The binder covers a mostly helical surface on the C-terminal domain of a TetR family transcriptional regulator from Streptomyces erythrochromogenes. Leucines, methionines and an isoleucine give this surface an oily character, with polar and charged residues among them.

The target sequence is: MLDHTVELLQAGVARGELRPGTDCEAAGREILAVMDGLQIQWVLAPASVDMPARLRGFLDRLLRDLSPA

The binder, a nanobody, starts as: QVQLVESGGGVVQTGDSLMLSCTVSGHISSDNAMGWFRQTPRKQREFVAAISWSGDSTIYGNSVKGRFTVSRDNAKNMVYLRMNSLKPEDTAVYFCAVLDGDELFVLYPQLYDYWGQGTQVTVSS

The two are predicted to dock like this:
Amino acid sequence: MLDHTVELLQAGVARGELRPGTDCEAAGREILAVMDGLQIQWVLAPASVDMPARLRGFLDRLLRDLSPA
Amino acid sequence: QVQLVESGGGVVQTGDSLMLSCTVSGHISSDNAMGWFRQTPRKQREFVAAISWSGDSTIYGNSVKGRFTVSRDNAKNMVYLRMNSLKPEDTAVYFCAVLDGDELFVLYPQLYDYWGQGTQVTVSS
């Protein structure tokens, strides 16, 4: 999963959709950490977290932060 | 509202080719991507392939890259997975799914909005 996530981020940099110099390994690890954390919360108390909405919101903010200008 | 039906699964021999189809009905926006996943009883659902609405962007899981090809026919609302050089390790239930979102999201099954029932593919040695 990490390798594929990093590849997609690197492709986004190559296409100019993400800033040049983006640390794709660090961003990929952050994405997986949030996914793992949300998954654990969901398993322990499924009604306590809307995992799709939380993950989508996080990804949207991260991609916006990594976008050029 | 959106329904997905997979077809084309079956029992084949090692080295054979097989093509899966996914028929999509209902309303789908032009921003949708389509993904294929597979699952065995002992493992988590594995990403197989995804394709953007336009067909311009495809991505493949490492275990199938070079052997599988995903394509779509938007006029027929169909998505295809051509599987070549099949191995016993490819034995699984194959699911198609619809994602509304960015290409980065295609890897994450939690973000797919609609799923088919699955079709069994069995590869004999």
């Amino acid at each position: 999963m990490l390798d594929h996530t990093v590849e997609l981020l690197q492709a986004g940099v190559a296409r100019g959709e993400l800033r040049p110099g983006t640390d794709c390994e660090a961003a990929g690890r952050e994405i997986l950490a949030v996914m793992d954390g949300l998954q654990i919360q969901w398993v322990l108390a499924p009604a306590s977290v809307d995992m799709p909405a939380r993950l989508r919101g996080f990804l949207d903010r991260l991609l916006r932060d990594l976008s050029p200008a | 509202q959106v329904q997905l039906v997979e077809s084309g699964g079956g029992v084949v021999q090692t080295g054979d080719s097989l093509m899966l189809s996914c028929t999509v009905s209902g309303h789908i926006s032009s921003d949708n991507a389509m993904g294929w996943f597979r699952q065995t009883p002992r493992k988590q659902r594995e990403f197989v392939a995804a394709i953007s609405w336009s067909g311009d962007s495809t991505i493949y899981g490492n275990s199938v890259k070079g052997r599988f090809t995903v394509s779509r026919d938007n006029a027929k609302n169909m998505v295809y997975l051509r599987m070549n050089s099949l191995k016993p390790e490819d034995t699984a239930v194959y699911f198609c799914a619809v994602l509304d979102g960015d290409e980065l999201f295609v890897l994450y099954p939690q973000l797919y909005d609609y799923w088919g029932q699955g079709t069994q593919v069995t590869v004999s040695s």

Residues are numbered sequentially along each chain, without an antibody numbering scheme. Every structure and outcome here comes from computer prediction, and none from experiment. Each mutant is built on, and compared with, the incumbent, the best design so far.

The first mutant changes the binder's Leu99 to Val and Asp100 to Lys, both in the CDR3 loop. The starting design has no reliable placement on the target, so their original contacts are unknown. The mutant outperforms it in silico and becomes the incumbent. Val99 grazes the target's Arg56, and the Lys100 backbone hydrogen-bonds to it. The new side chains do little directly, so they may help by shaping the loop.

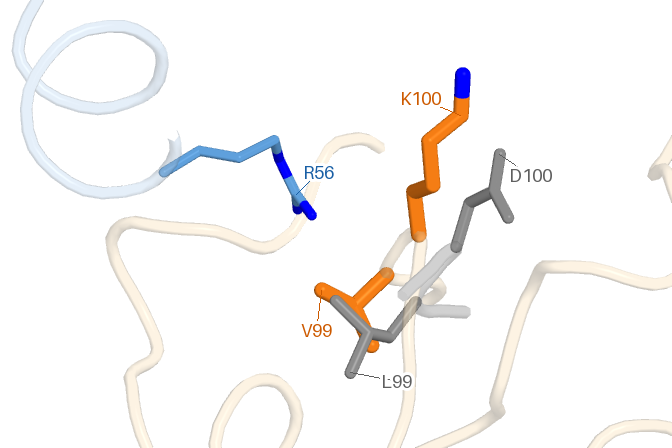
Leu99 to Val and Asp100 to Lys beside Arg56, with old side chains gray, new ones orange and target residues blue. Dashes in these pictures mark polar contacts in a single prediction; the text goes by what most predictions agree on, which may be fewer bonds.

Next, in CDR3, Phe105 changes to Tyr and Tyr108 to Phe. Phe105 lies against the target's Arg56, Leu59 and Leu63, while Tyr108 contacts Met1, Ile31, Met35 and Leu59 and hydrogen-bonds to Thr5. The pair is predicted to improve binding and is kept. Tyr105 retains its packing and adds a hydrogen bond to the target's Asp60; Phe108 settles among Ile31, Leu32, Met35, Leu55 and Leu59. Each ring plausibly suits its surroundings, with a hydroxyl beside an acid and none in the oily patch.

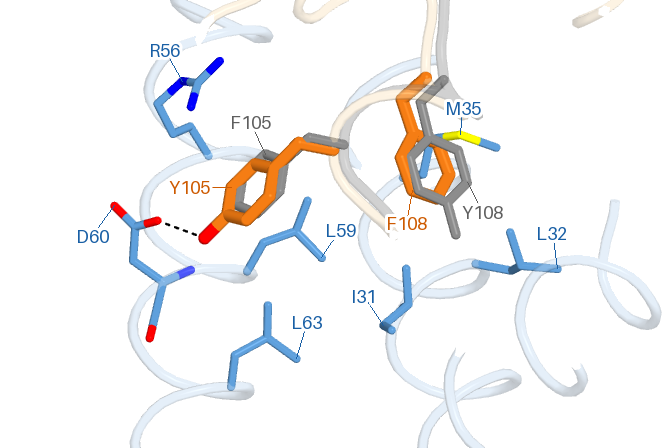
Phe105 to Tyr and Tyr108 to Phe, with the target's Ile31, Leu32, Met35, Arg56, Leu59, Asp60 and Leu63.

Tyr105 to Asn is then paired with Leu111 to Ile, also in CDR3. The tyrosine has the contacts just described, and the leucine rests on the target's Pro52, Leu55 and Arg56. This mutant is far inferior by the score and cannot be placed reliably. Losing the ring or branching the side chain nearer the backbone could each be responsible.

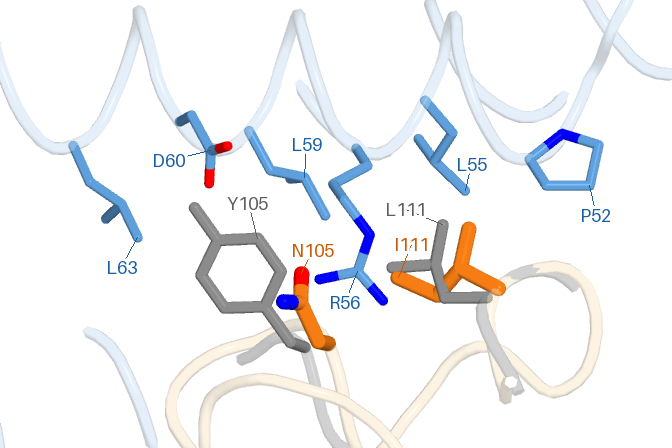
Tyr105 to Asn and Leu111 to Ile, with the target's Pro52, Leu55, Arg56, Leu59, Asp60 and Leu63.

Another mutant changes Ala33 to Tyr in CDR1 and Leu104 to Val in CDR3. Ala33 has no stable contact, whereas Leu104 touches the target's Thr5, Leu8, Leu9 and Leu63. It is predicted to bind more tightly and takes over as incumbent. Tyr33 also lacks a stable contact, and Val104 keeps all but Leu63. The binder's Asp102, Glu103 and Leu107 gain packing against the target's Leu63, Leu8 and Thr5, respectively, and Glu103 no longer sits close to the like-charged Glu17. Although some other contacts go, the loop may be seated better.

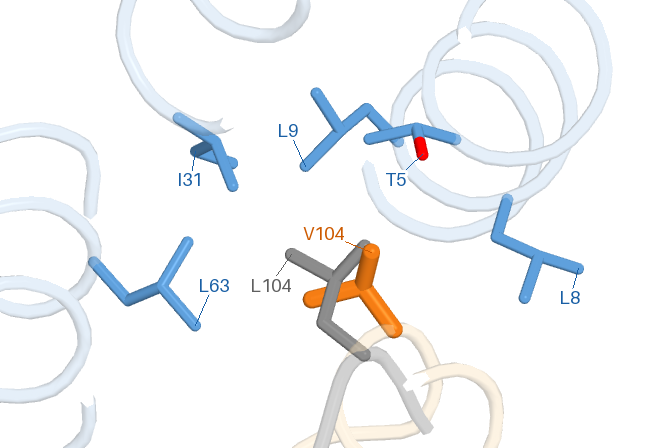
Leu104 to Val, with the target's Thr5, Leu8, Leu9, Ile31 and Leu63.

Tyr105 to Asn returns alongside Leu107 to Asn. The tyrosine now hydrogen-bonds to both backbone and side chain of the target's Asp60, and Leu107, in CDR3, lies along His4, Thr5 and Leu8. Predicted binding is greatly diminished. Asn107 hydrogen-bonds to His4 and Thr5, but Asn105 only brushes the target's Leu59. The new bonds probably cannot repay the lost hydrophobic surface and Asp60 bonds.

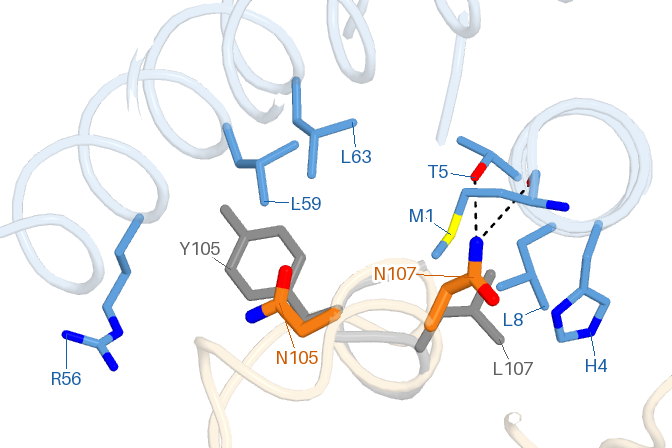
Tyr105 to Asn and Leu107 to Asn, with the target's His4, Thr5, Leu8, Arg56, Leu59 and Leu63.

Now the binder's Ile59, in CDR2, changes to Thr, and its Asp102 to Thr. The isoleucine touches the target's Leu8, and the aspartate its Leu63. The result is superior by the score, and both changes are carried forward. Thr59 stays against Leu8 and adds a hydrogen bond to the target's His4, while Thr102 skims Glu17 and Leu63. The new bond may help, as may removing a negative charge near the target's acids.

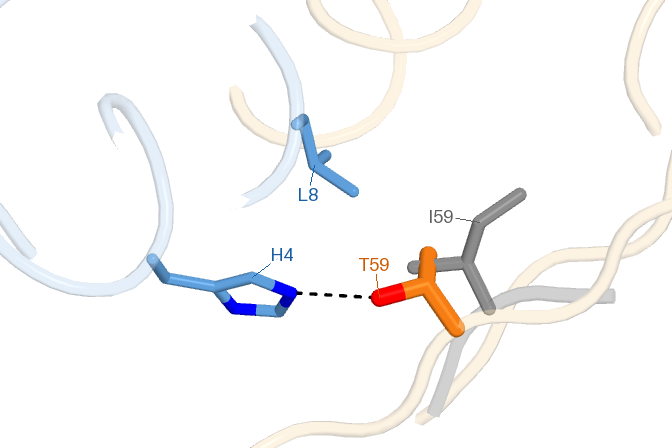
Ile59 to Thr, with the target's His4 and Leu8.

The binder's Thr59 then changes to Tyr, and Leu111 to Tyr. Thr59 holds the target's His4 and Leu8; Leu111 contacts Leu55 and Arg56, with a backbone hydrogen bond to the latter. The mutant underperforms badly in silico, and no dependable pose emerges. One or both rings may be too bulky.

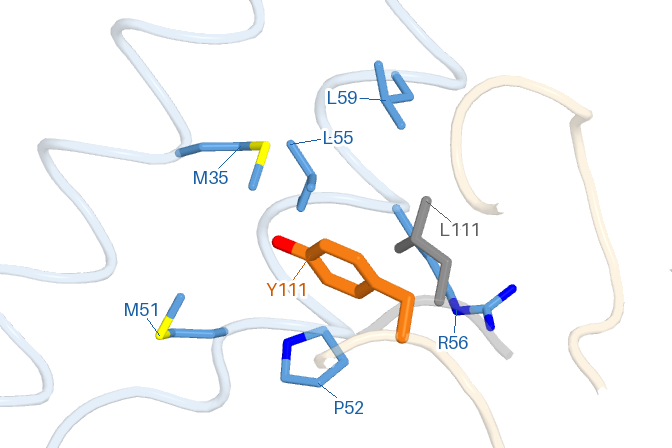
Leu111 to Tyr, with the target's Met35, Met51, Pro52, Leu55, Arg56 and Leu59.

Leu111 to Tyr is also combined with Lys100 to Asn. Both original residues hydrogen-bond to the target's Arg56 through their backbones. Binding is predicted to be much weaker. Tyr111 keeps its bond and adds another to the backbone of the target's Leu55, but Asn100 only grazes Arg56. The binder's Tyr105 loses its packing against Arg56 and its bond to the Asp60 backbone, suggesting that the new contacts come at a neighbor's expense.

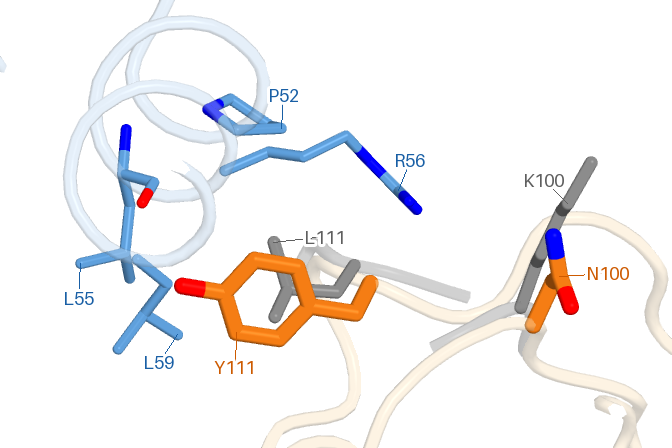
Lys100 to Asn and Leu111 to Tyr, with the target's Pro52, Leu55, Arg56 and Leu59.

The next changes are Val99 to Leu and Tyr105 to Leu. The valine lightly touches the target's Arg56, while the tyrosine spans Arg56, Leu59, Asp60 and Leu63. Together they are predicted to impair binding severely. Leu99 touches as lightly as before. Leu105 keeps the two target leucines but loses Arg56 and Asp60, so hydrophobicity alone seems insufficient here.

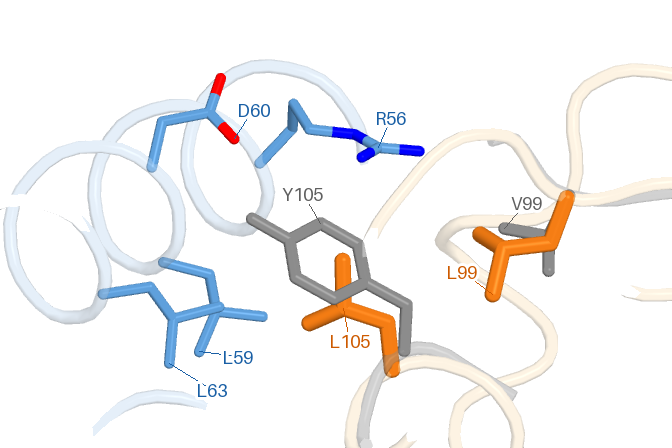
Val99 to Leu and Tyr105 to Leu, with the target's Arg56, Leu59, Asp60 and Leu63.

Tyr105 to Glu comes with Gln110 to Thr. The tyrosine is again bonded to the target's Asp60, and Gln110, in CDR3, loosely contacts Met35, Gln39, Met51, Pro52 and Leu55. By the score, this design is far inferior. Glu105 forms a salt bridge with Arg56 but brings its charge close to Asp60, and Thr110 brushes only Pro52 and Leu55. Repulsion and lost packing probably outweigh the bridge.

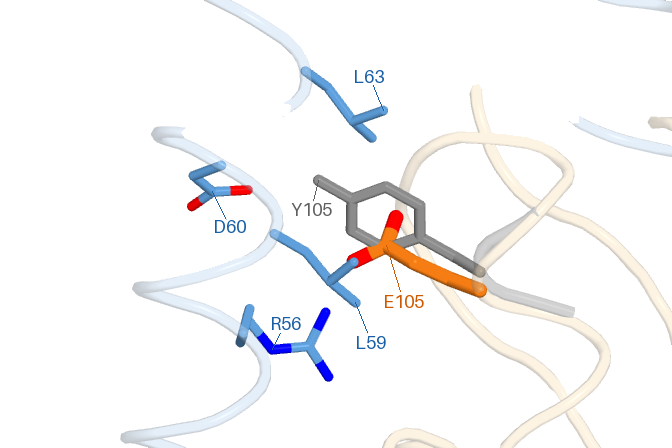
Tyr105 to Glu, with the target's Arg56, Leu59, Asp60 and Leu63.

Ser57 to Asn, in CDR2, accompanies Tyr105 to Thr. The serine just reaches the target's Arg15, and the tyrosine occupies its usual site beside Asp60. The mutant is predicted to bind far more weakly. Asn57 behaves much like serine, whereas Thr105 has no lasting contact. Threonine has a hydroxyl, but apparently lacks the reach to use it.

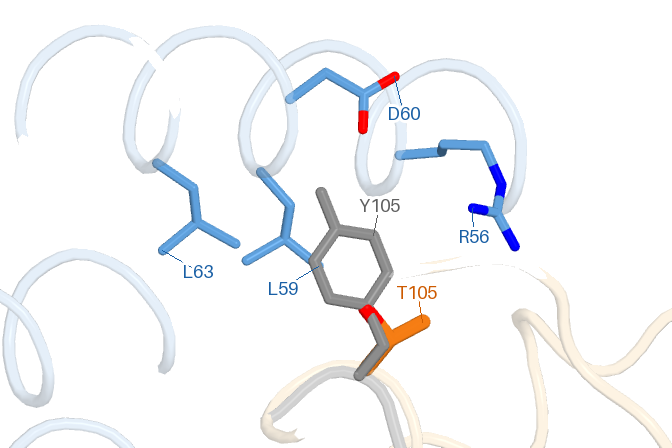
Tyr105 to Thr, with the target's Arg56, Leu59, Asp60 and Leu63.

The binder's Thr59 now changes back to Ile, with Leu111 to Phe. These residues hydrogen-bond to the target's His4 and Arg56, respectively. In silico, the mutant underperforms by a wide margin. Both bonds vanish, although Phe111 spreads across the target's Met35, Leu55, Arg56 and Leu59. The binder's Val104 also leaves Leu8 and Leu9, hinting that the loop is displaced.

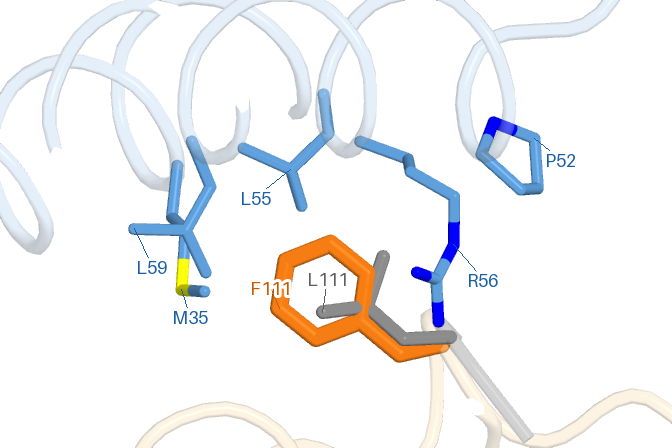
Leu111 to Phe, with the target's Met35, Pro52, Leu55, Arg56 and Leu59.

Consider Tyr33 to Gln with Tyr105 to Phe. Tyr33 now skims the target's Arg15, and Tyr105 combines ring packing with its Asp60 bonds. The pair is predicted to diminish binding, so the incumbent stays. Gln33 makes no stable contact, and Phe105 keeps the packing without the bonds. The milder setback suggests that the ring does much of the work. The hydroxyl's share is uncertain, since the binder's Glu103 and Val104 also lose the target's Leu8.

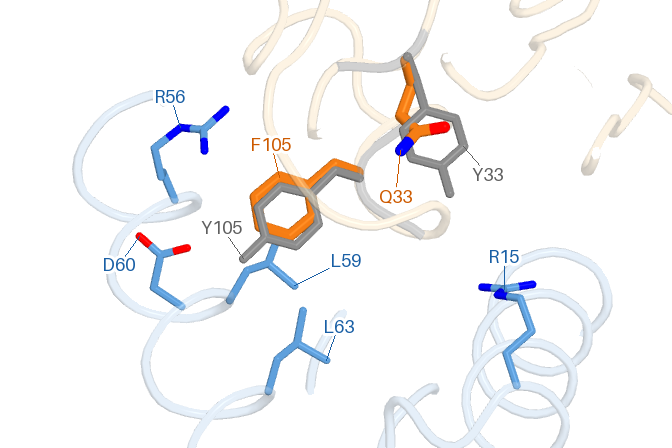
Tyr33 to Gln and Tyr105 to Phe, with the target's Arg15, Arg56, Leu59, Asp60 and Leu63.

Lys100 to Tyr is tried with Glu103 to Ser. The lysine's backbone bonds to the target's Arg56, while the glutamate leans on Leu8 and forms a salt bridge with Arg15. This mutant is inferior by the score. Tyr100 preserves the backbone bond, but Ser103 offers only a hydrogen bond to Arg15. The lost charge pair and Leu8 packing are the likelier cause.

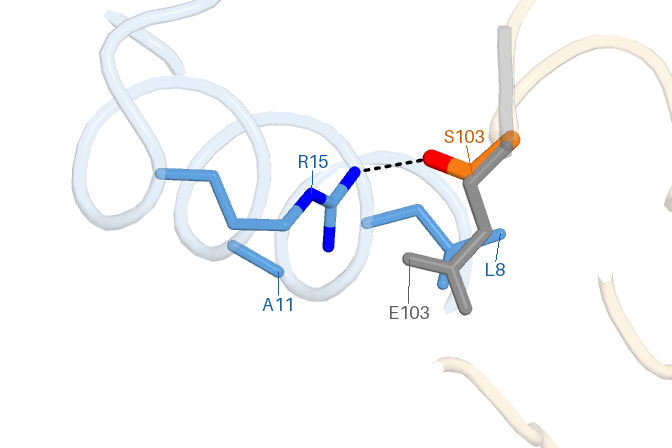
Glu103 to Ser, with the target's Leu8, Ala11 and Arg15.

Ser57 to Lys and Val106 to Asp each introduce a charge. Ser57 lightly touches the target's Arg15, and Val106, in CDR3, its Leu8. The combination is predicted to impair binding greatly. Lys57 forms a salt bridge with the target's Glu17 but crowds the positive Arg15, and Asp106 brushes Leu8. Repulsion, or the cost of an acid beside a leucine, could explain the drop.

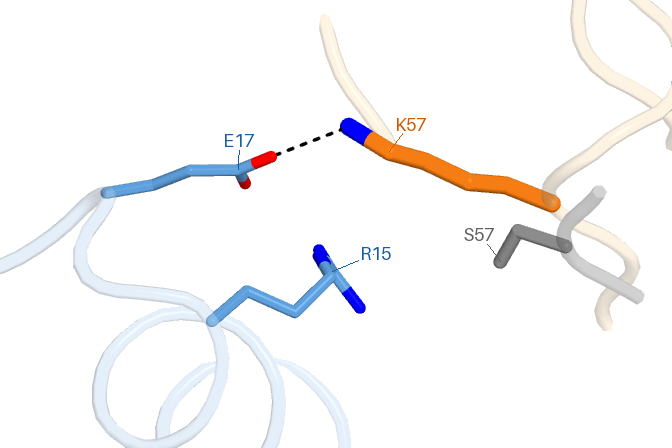
Ser57 to Lys, with the target's Arg15 and Glu17.

Next come Tyr33 to Arg and Leu107 to Phe. The tyrosine grazes the target's Arg15, while the leucine nestles against Met1, His4, Thr5 and Leu8. Much weaker binding is predicted. Arg33 finds no steady partner, and Phe107 retains only His4. The binder's Phe47 and Thr59 lose their own hold on His4, suggesting that the ring fits poorly and disturbs its neighbors.

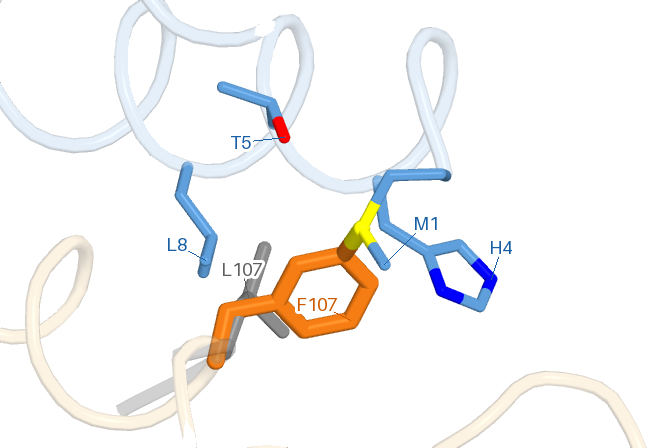
Leu107 to Phe, with the target's Met1, His4, Thr5 and Leu8.

Tyr105 to Gln and Phe108 to Leu replace two rings. The first lies by the target's Arg56, Leu59, Asp60 and Leu63, the second against Ile31, Leu32, Met35 and Leu59. The mutant underperforms heavily in silico. Both replacements make only glancing contacts, probably because neither fills the space its ring leaves.

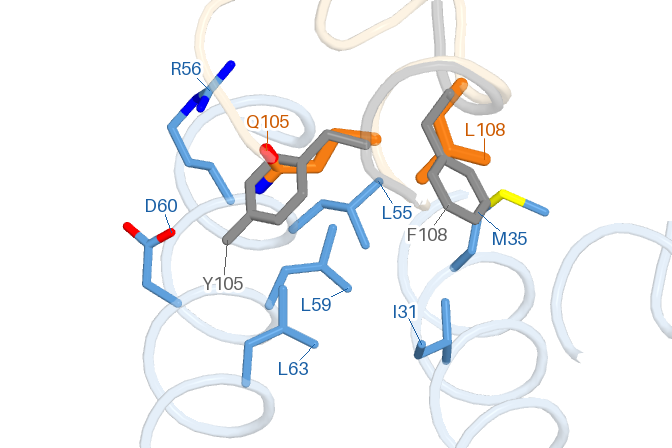
Tyr105 to Gln and Phe108 to Leu, with the target's Ile31, Met35, Leu55, Arg56, Leu59, Asp60 and Leu63.

Thr102 to Glu is paired with Leu111 to Asp. The threonine skims the target's Glu17 and Leu63, and the leucine rests on Leu55 and Arg56. The design is far inferior by the score and has no trustworthy pose. An acid near Glu17 and another against Leu55 may both be costly, but no contacts are available to confirm this.

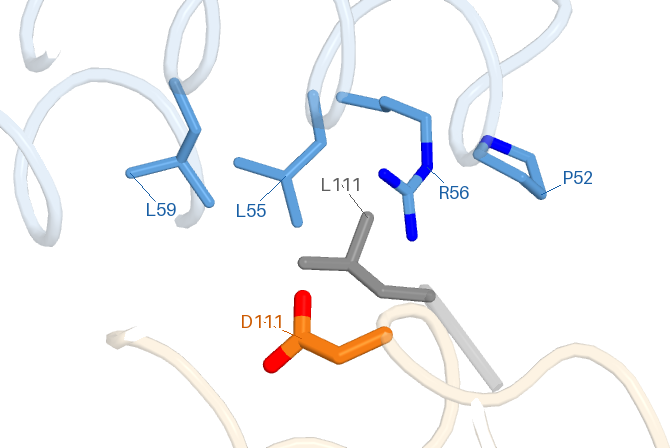
Leu111 to Asp, laid onto the incumbent's pose, with the target's Pro52, Leu55, Arg56 and Leu59.

The best design overall is the incumbent that introduced Thr59 and Thr102, and it also carries Tyr33, Val99, Lys100, Val104, Tyr105 and Phe108. It is predicted to bind far more tightly than the start, with a confidently modelled interface.

Its sequence is: QVQLVESGGGVVQTGDSLMLSCTVSGHISSDNYMGWFRQTPRKQREFVAAISWSGDSTTYGNSVKGRFTVSRDNAKNMVYLRMNSLKPEDTAVYFCAVVKGTEVYVLFPQLYDYWGQGTQVTVSS

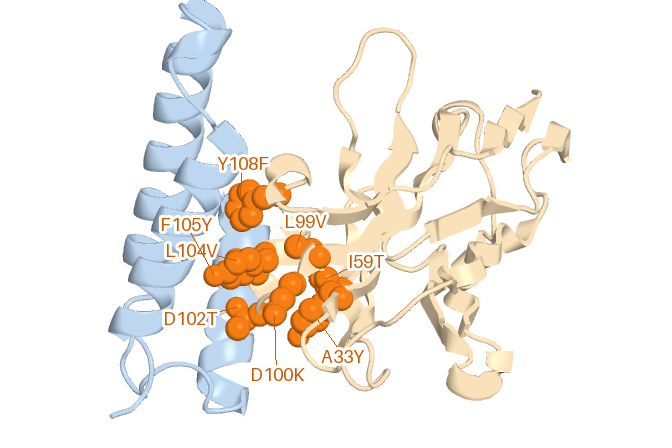
The final complex, with the target pale blue, the binder pale orange and side chains that differ from the start as orange spheres.

Because changes always come in pairs, the preferences at single positions are inferences. The predictions favor an interface carried mainly by CDR3. Binder position 105 suits tyrosine, whose ring covers the target's Arg56, Leu59 and Leu63 while it hydrogen-bonds to Asp60. Position 108 suits phenylalanine against Ile31, Leu32, Met35 and Leu59. Aliphatic side chains complete the packing: the binder's Val104 on the target's Leu8 and Leu9, Leu107 along Met1, His4, Thr5 and Leu8, and Leu111 on Leu55 and Arg56.

Around these, the predictions favor an acid at binder position 103 for the target's Arg15, a small hydroxyl-bearing residue at 59 for His4, which the framework's Phe47 also touches, and backbone hydrogen bonds from 100 and 111 to Arg56. They disfavor losing the rings at 105 and 108, putting rings or polar groups in place of the leucines at 107 and 111, and adding a salt bridge that also brings like charges together.